# Fitting a helical minibinder to SsgA

How can a few helices grip a surface where exposed strands and greasy side chains lie among charged groups? The binder must cover the nonpolar patches without stranding a charge or burying an unpaired backbone group. The site that posed this problem belongs to SsgA, a sporulation and cell division protein from Nocardioidaceae.

Target sequence: MARVVVDTAGWIRGETDAETVEVQMRYDPADPLAVTLAVRGPQGEDTWVFGRDLLADGLRSMVPVGEGAVQVQATSVLTEVSRADSSGAVTVLRLPWWNTREFIRLSQSEVPRGRELCDVDSWVTALTATQEP

Starting binder, 86 residues: MSESVKEIIKKLKETGDPEIMKRFMLEAGKSPKFMKLVQKVVEEYPLTPDNFFKEGFDILEEHPELLKDVMEFLEENKEELEKLFN

Modelled complex:
């Protein structure tokens, strides 16, 4: 199983400014439930870590998916990922939809959704839940 | 605008092939310039993956300054984009 890396451009909006940024989407099978978005702007790199299923479900949703600090939605060809900090300030990252979908597809070809924690017991459980009912 | 860029636009508007559209957007999504253009458009028009190539070009016809920027992007990337249509 291999790490997945997809490089894109993005758009980020904070309180005062909006700007284009470089975004690297990363998935590591060793941390199979999470994705990382490395956002590189003029002030350096910031990383956003959240659930792969949240990103995947948000790509298919016209309304926000998620709870708490991170929400994802795809109202257009730009997928929106929003993140609130501890003060409640919200930063919005917009990503090209096709590139984000391709990243998810590649990550799921390495570790399928629902099989992220597969060991002998989990593998048997997954077979009975997925293939037999 | 160059004739090869005009032909690329025509083929993108006429194609129903999702694979060609996907390959175009995967290349375009690496471009900060293209992302800035798309950001400007989606603030006013709800462009979705299903309607992007058809309605997007109609919108550009009404906005010459955005069309100029799109044409520049296509010229700068035409070698890669022409490979889509081999």
């Amino acid at each position: 199983m291999a790490r997945v890396v997809v490089d894109t451009a993005g758009w980020i909006r904070g309180e005062t400014d909006a700007e284009t940024v470089e975004v690297q989407m990363r998935y590591d099978p060793a941390d199979p439930l999470a994705v990382t978005l490395a956002v590189r702007g003029p002030q350096g790199e910031d990383t956003w870590v959240f659930g792969r299923d949240l990103l995947a479900d948000g790509l298919r949703s016209m309304v926000p998916v998620g709870e708490g600090a991170v929400q994802v939605q795809a109202t257009s060809v730009l997928t929106e990922v929003s993140r609130a900090d501890s003060s409640g300030a919200v930063t919005v990252l917009r990503l090209p939809w096709w590139n984000t979908r391709e990243f998810i597809r590649l990550s799921q070809s390495e570790v399928p959704r629902g099989r992220e924690l597969c060991d002998v017991d989990s593998w048997v459980t997954a077979l009975t839940a997925t293939q037999e009912p | 605008m160059s004739e090869s860029v005009k032909e690329i636009i025509k083929k993108l508007k006429e194609t129903g092939d999702p694979e060609i559209m996907k390959r175009f957007m995967l290349e375009a999504g690496k471009s900060p310039k293209f992302m800035k253009l798309v950001q400007k458009v989606v603030e006013e028009y709800p462009l979705t993956p299903d309607n992007f190539f058809k309605e997007g070009f109609d919108i550009l016809e009404e906005h010459p300054e955005l069309l100029k920027d799109v044409m520049e992007f296509l010229e700068e990337n035409k070698e890669e984009l022409e490979k889509l249509f081999n």

Nothing was measured in a laboratory: all structures and outcomes came from computer prediction. Each step mutated the reference, meaning the best binder so far, and was judged against it.

## Step 1: Gln39→Ser + Glu43→Phe

In binder helix 3, Gln39 lay against target Trp11, Leu78 and Arg94, hydrogen bonding to the arginine, which Glu43 only grazed. Predicted affinity following the pair turned out lower.

Ser39 kept Trp11 and a backbone hydrogen bond to Arg94 but no longer reached Leu78, while Phe43 found little to touch. Reduced coverage may explain the loss, though either mutation could be responsible.

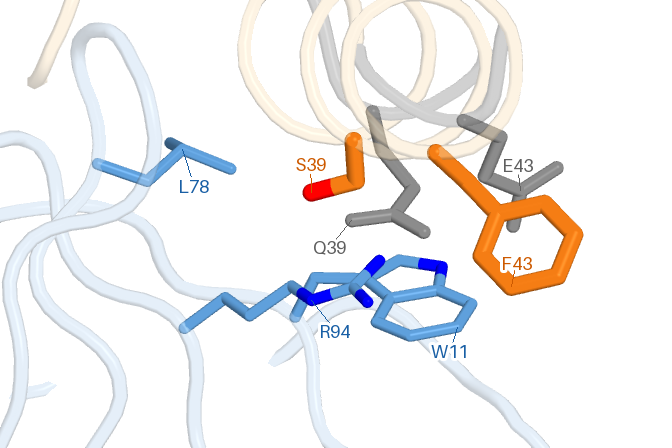
Gln39→Ser + Glu43→Phe near target Trp11, Leu78 and Arg94, with old side chains gray, new ones orange and target residues blue. The close-ups each come from a single predicted structure, whose polar contacts are dashed; some don't hold up in repeat predictions, and the text doesn't count them.

## Step 2: Leu47→Ile

Leu47, in a binder loop, formed a backbone-to-backbone hydrogen bond with target Val77. The isomer was unfavorable for predicted binding.

Ile47 bonded through its backbone to target Ser76 instead, and binder Met35 and Gln39 left target Leu78. Branching closer to the backbone may have shifted the loop and its neighbors.

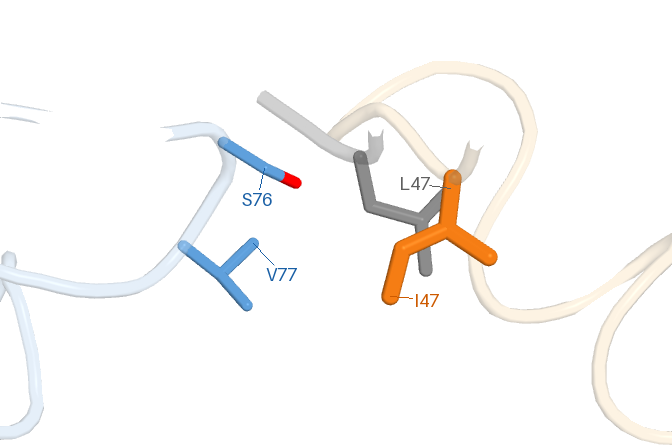
Leu47→Ile beside target Ser76 and Val77.

## Step 3: Gly29→Met + Val38→Met + Val42→Leu

Gly29, in helix 2, paired its backbone with that of target Ala9. Both helix 3 valines rested on target Leu78, and Val42 also on Ser76. The variant was predicted to bind far worse.

No reliable binding pose emerged. All three residues grew, so crowding was plausible, particularly where glycine had let the backbones approach.

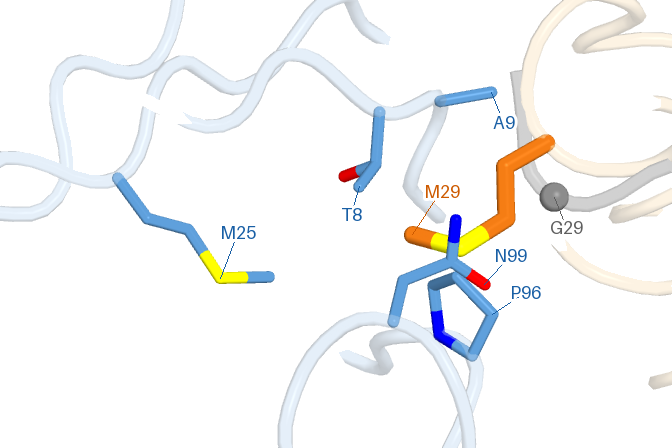
Gly29→Met, overlaid on the earlier pose, near target Thr8, Ala9, Pro96 and Asn99.

## Step 4: Pro32→Arg + Gln39→Ile

Pro32, in helix 3, touched only target Ala9, while Gln39 spanned target Trp11, Leu78 and Arg94. Computed affinity came out higher, and this variant became the reference.

Arg32 extended across target Thr20, Val21 and Glu22, hydrogen bonding to Thr20, whereas Ile39 retained only Trp11. The added reach along the strand may have outweighed the lost contacts, but neither mutation was tested alone.

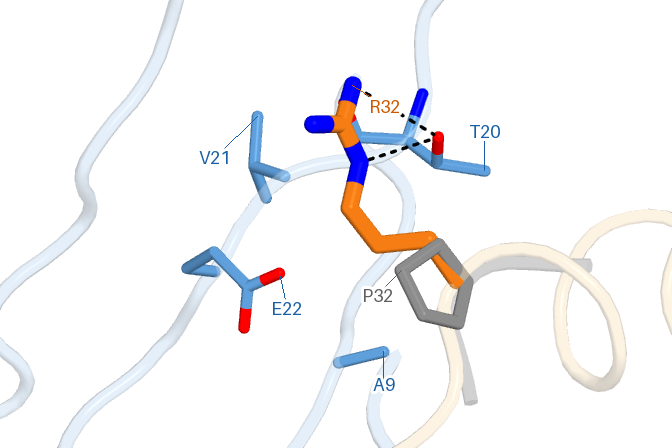
Pro32→Arg beside target Ala9, Thr20, Val21 and Glu22.

## Step 5: Lys22→Arg + Met35→Arg

Lys22, in helix 2, brushed target Arg101 and Glu102; Met35 nestled against target Ala9, Gly10 and Pro96. The pair was strongly unfavorable for modelled binding.

The prediction gave no convincing pose. Forcing a charge into methionine's largely nonpolar niche was the likelier, though unproven, cause.

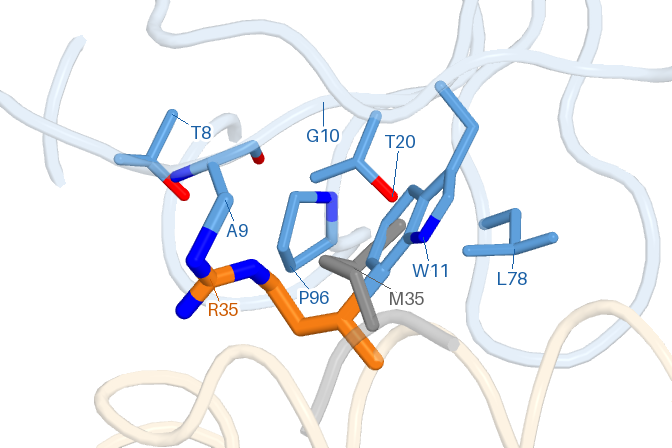
Met35→Arg among target Ala9, Gly10, Trp11, Leu78 and Pro96.

## Step 6: Lys30→Arg + Arg32→His + Leu47→Tyr

Lys30, in helix 2, skimmed the target around Asp7. Arg32 covered target Ala9 and Thr20 through Glu22, and the Leu47 backbone now bonded to target Ser76. This variant was expected to bind much more weakly.

Arg30 remained peripheral and His32 held the strand, but Tyr47 made no lasting contact, and binder Pro49 left target Val77 and Trp97. That pattern suggested a dislodged loop.

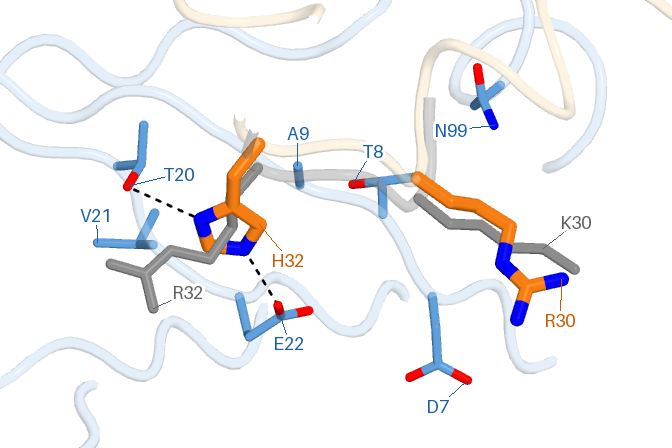
Arg32→His + Lys30→Arg near target Asp7, Ala9, Thr20 and Glu22.

## Step 7: Met25→Ser

Met25, in helix 2, leaned on target Trp98. Predicted affinity following the mutation was lower.

Ser25 still touched the ring, and binder Lys22 gained a salt bridge to target Glu102. Presumably that could not make up for replacing a long nonpolar side chain with a small polar one.

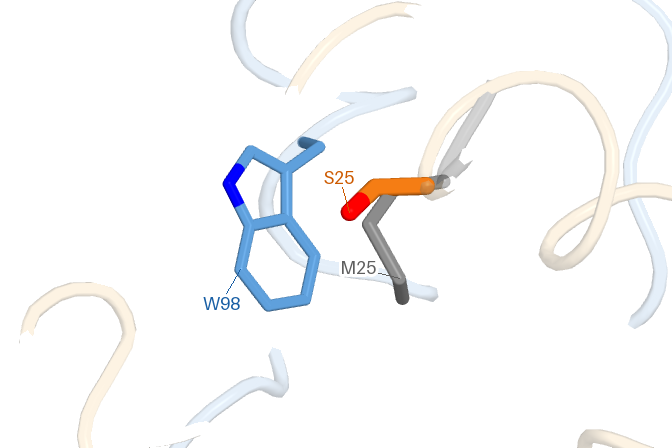
Met25→Ser against target Trp98.

## Step 8: Lys30→His + Pro49→Leu

Lys30 made only glancing contacts, while Pro49, in helix 4, sat against target Val77, Trp97 and Trp98. The combination was highly unfavorable for predicted binding.

Yet Leu49 kept those partners, His30 hydrogen bonded to the backbone of target Asp7, and binder Glu43 gained a salt bridge to target Arg94. The contacts did not explain the drop.

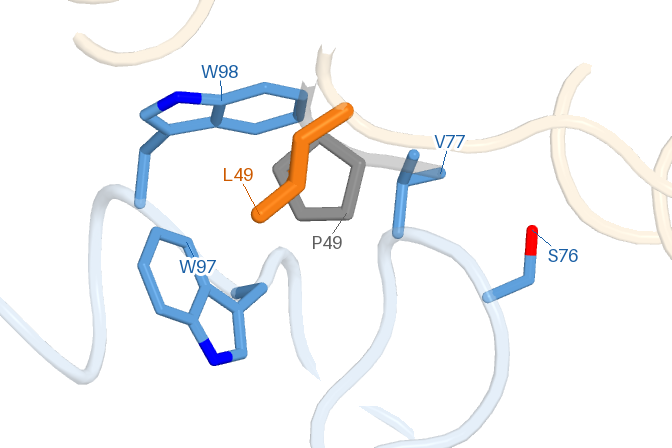
Pro49→Leu beside target Ser76, Val77, Trp97 and Trp98.

## Step 9: Met21→Lys

Met21, in helix 2, had no persistent contact with SsgA. The lysine variant probably bound better, according to the prediction, and was carried forward.

Lys21 had no such contact either, although binder Ile39 now reached target Arg94. Any benefit seemed indirect, perhaps through charge or helix positioning.

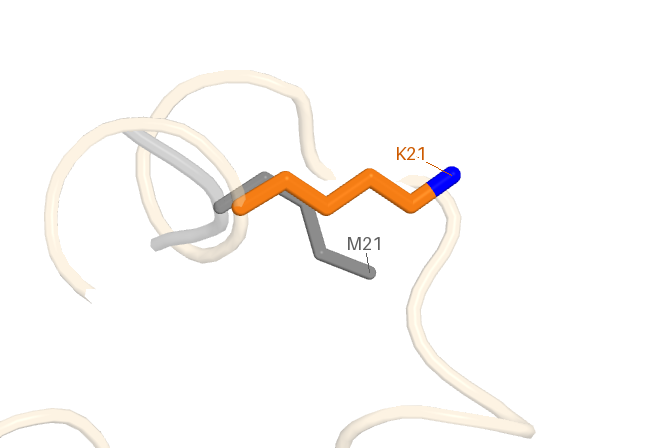
Met21→Lys, with no target residue close enough to be drawn.

## Step 10: Arg32→Leu + Leu37→Pro + Ile39→Phe

In helix 3, Arg32 lay on target Ala9 and Thr20 through Glu22, Leu37 was off the interface, and Ile39 touched target Trp11 and Arg94. Computed affinity turned out higher, making this the new reference.

Leu32 covered the same residues as arginine, and Pro37 stayed clear of SsgA. Phe39 spread over target Ala9, Gly10, Trp11, Thr20, Leu78 and Arg94. A broad ring bridging these strands was an attractive explanation, but its share could not be separated, and proline ordinarily strains a helix.

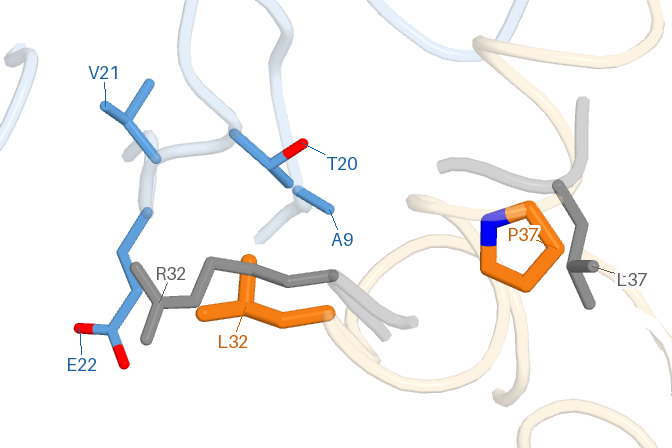
Arg32→Leu + Leu37→Pro, with target Ala9, Thr20, Val21 and Glu22.

## Step 11: Leu32→Phe

Leu32 rested on target Ala9, Thr20, Val21 and Glu22. The mutation was neutral for predicted binding, so leucine stayed.

Phe32 met the same partners, while binder Phe39 lost target Thr20. Leucine apparently covered this patch well enough.

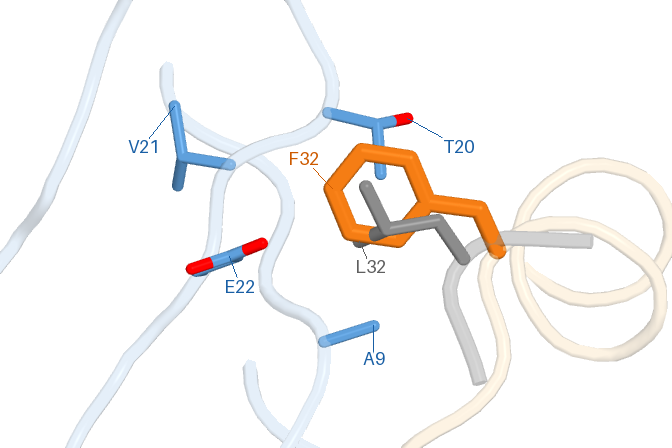
Leu32→Phe over target Ala9, Thr20, Val21 and Glu22.

## Step 12: Pro49→Gln

Pro49 contacted target Val77, Trp97 and Trp98. The variant was expected to bind about equally well and was not adopted.

Gln49 kept the tryptophans and traded Val77 for a hydrogen bond to the backbone of target Ser76, plausibly an even exchange.

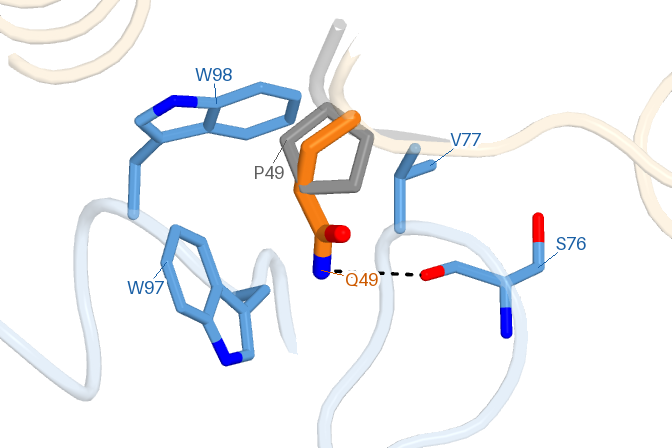
Pro49→Gln near target Ser76, Val77, Trp97 and Trp98.

## Step 13: Phe53→Pro

Phe53, in helix 4, just brushed target Trp98. Modelled affinity following the mutation was lower.

Pro53 made no stable contact, and binder Lys22 lost its salt bridge to target Glu102. Proline may have distorted the helix or removed internal support for the binding face.

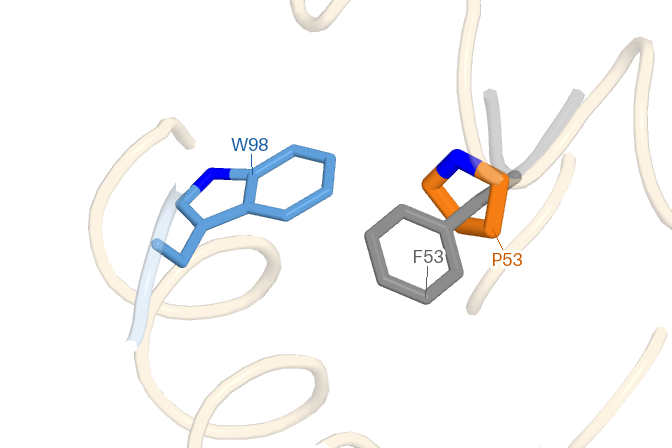
Phe53→Pro near target Trp98.

## Step 14: Leu26→Gln + Phe39→Glu

Leu26, in helix 2, pressed against target Asn99 and Glu102, while Phe39 filled the area around target Trp11. The pair was unfavorable for predicted binding.

Gln26 hardly reached its partners. Glu39 formed salt bridges with target Arg13 and Arg94 but gave up Ala9, Gly10 and Thr20. The ion pairs seemingly could not repay the nonpolar contact lost across both positions.

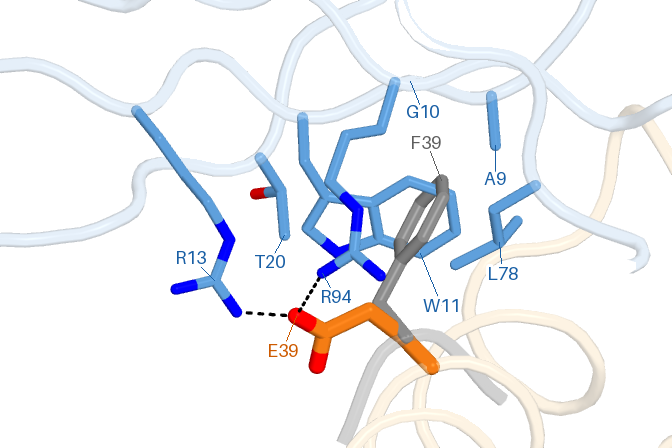
Phe39→Glu among target Trp11, Arg13, Leu78 and Arg94.

## Step 15: Lys21→Arg

Lys21 now lightly touched target Trp98. The arginine variant probably bound about equally, by the prediction, and lysine was retained.

Arg21 made the same faint contact, consistent with a peripheral position that accepted either positive residue.

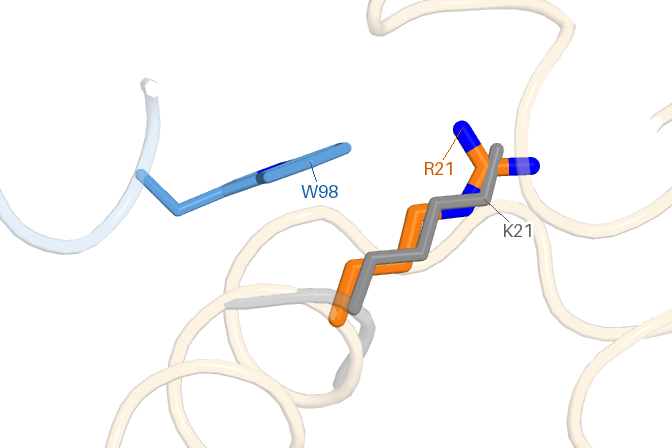
Lys21→Arg near target Trp98.

## Step 16: Lys30→Tyr + Val42→Ser + Thr48→Met

Lys30 now lay against target Asp7, Val42 rested on target Leu78, and Thr48, in the loop, grazed target Val77. Predicted affinity turned out far lower.

No trustworthy pose remained to inspect. Losing the positive charge beside Asp7 or the nonpolar cover on Leu78 could each have contributed.

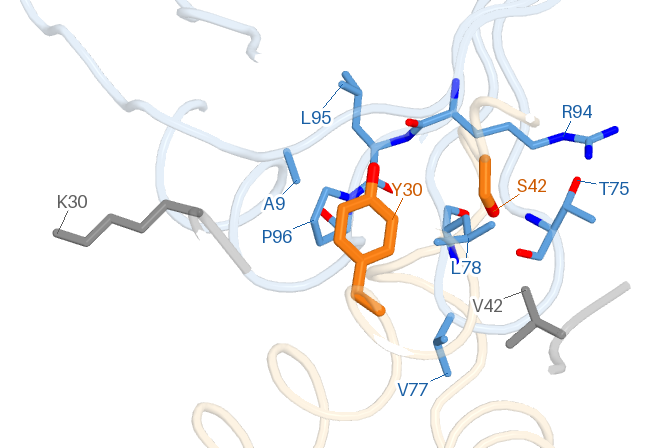
Lys30→Tyr + Val42→Ser, overlaid on the earlier pose, with target Ala9, Val77, Leu78 and Arg94.

## What SsgA asks of a binder

The best design came from step 10 and differed from the start by Met21→Lys + Pro32→Leu + Leu37→Pro + Gln39→Phe. It had a confidently modelled interface and was predicted to bind far better than the starting binder.

Final binder: MSESVKEIIKKLKETGDPEIKKRFMLEAGKSLKFMKPVFKVVEEYPLTPDNFFKEGFDILEEHPELLKDVMEFLEENKEELEKLFN

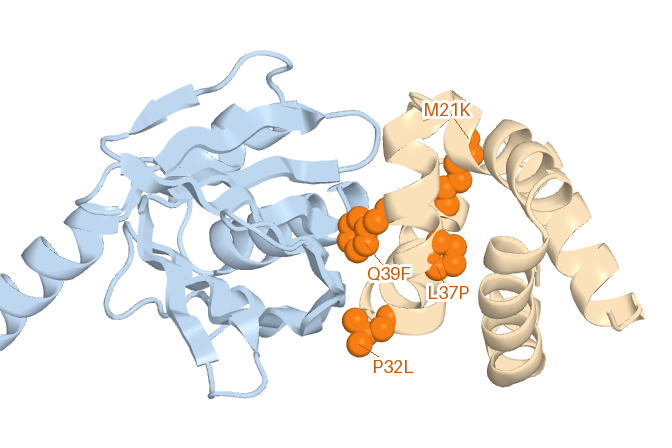
The final complex, with SsgA pale blue, the binder pale orange and side chains that differ from the start as orange spheres.

The predictions favored broad nonpolar coverage of the target's strands: phenylalanine at binder position 39 against Trp11, Leu78 and Arg94, and leucine or phenylalanine at 32 over Ala9 and Thr20 through Glu22. Binder Met35 and Val42 completed this face. On the target's helix, binder Met25 and Phe52 covered Trp98, Leu26 met Asn99, and Lys22 paired with Glu102. Position 49 accepted proline or glutamine, and peripheral position 21 suited a positive residue.

The predictions also favored keeping binder Gly29 and Leu47, whose backbones bonded to target Ala9 and Ser76. Single mutations to avoid were Met25→Ser, Leu47→Ile and Phe53→Pro. Bulk at 29, charge at 35, serine or glutamate at 39, and replacement of Lys30 or Val42 also warranted caution, although each fared poorly only in combination with other mutations.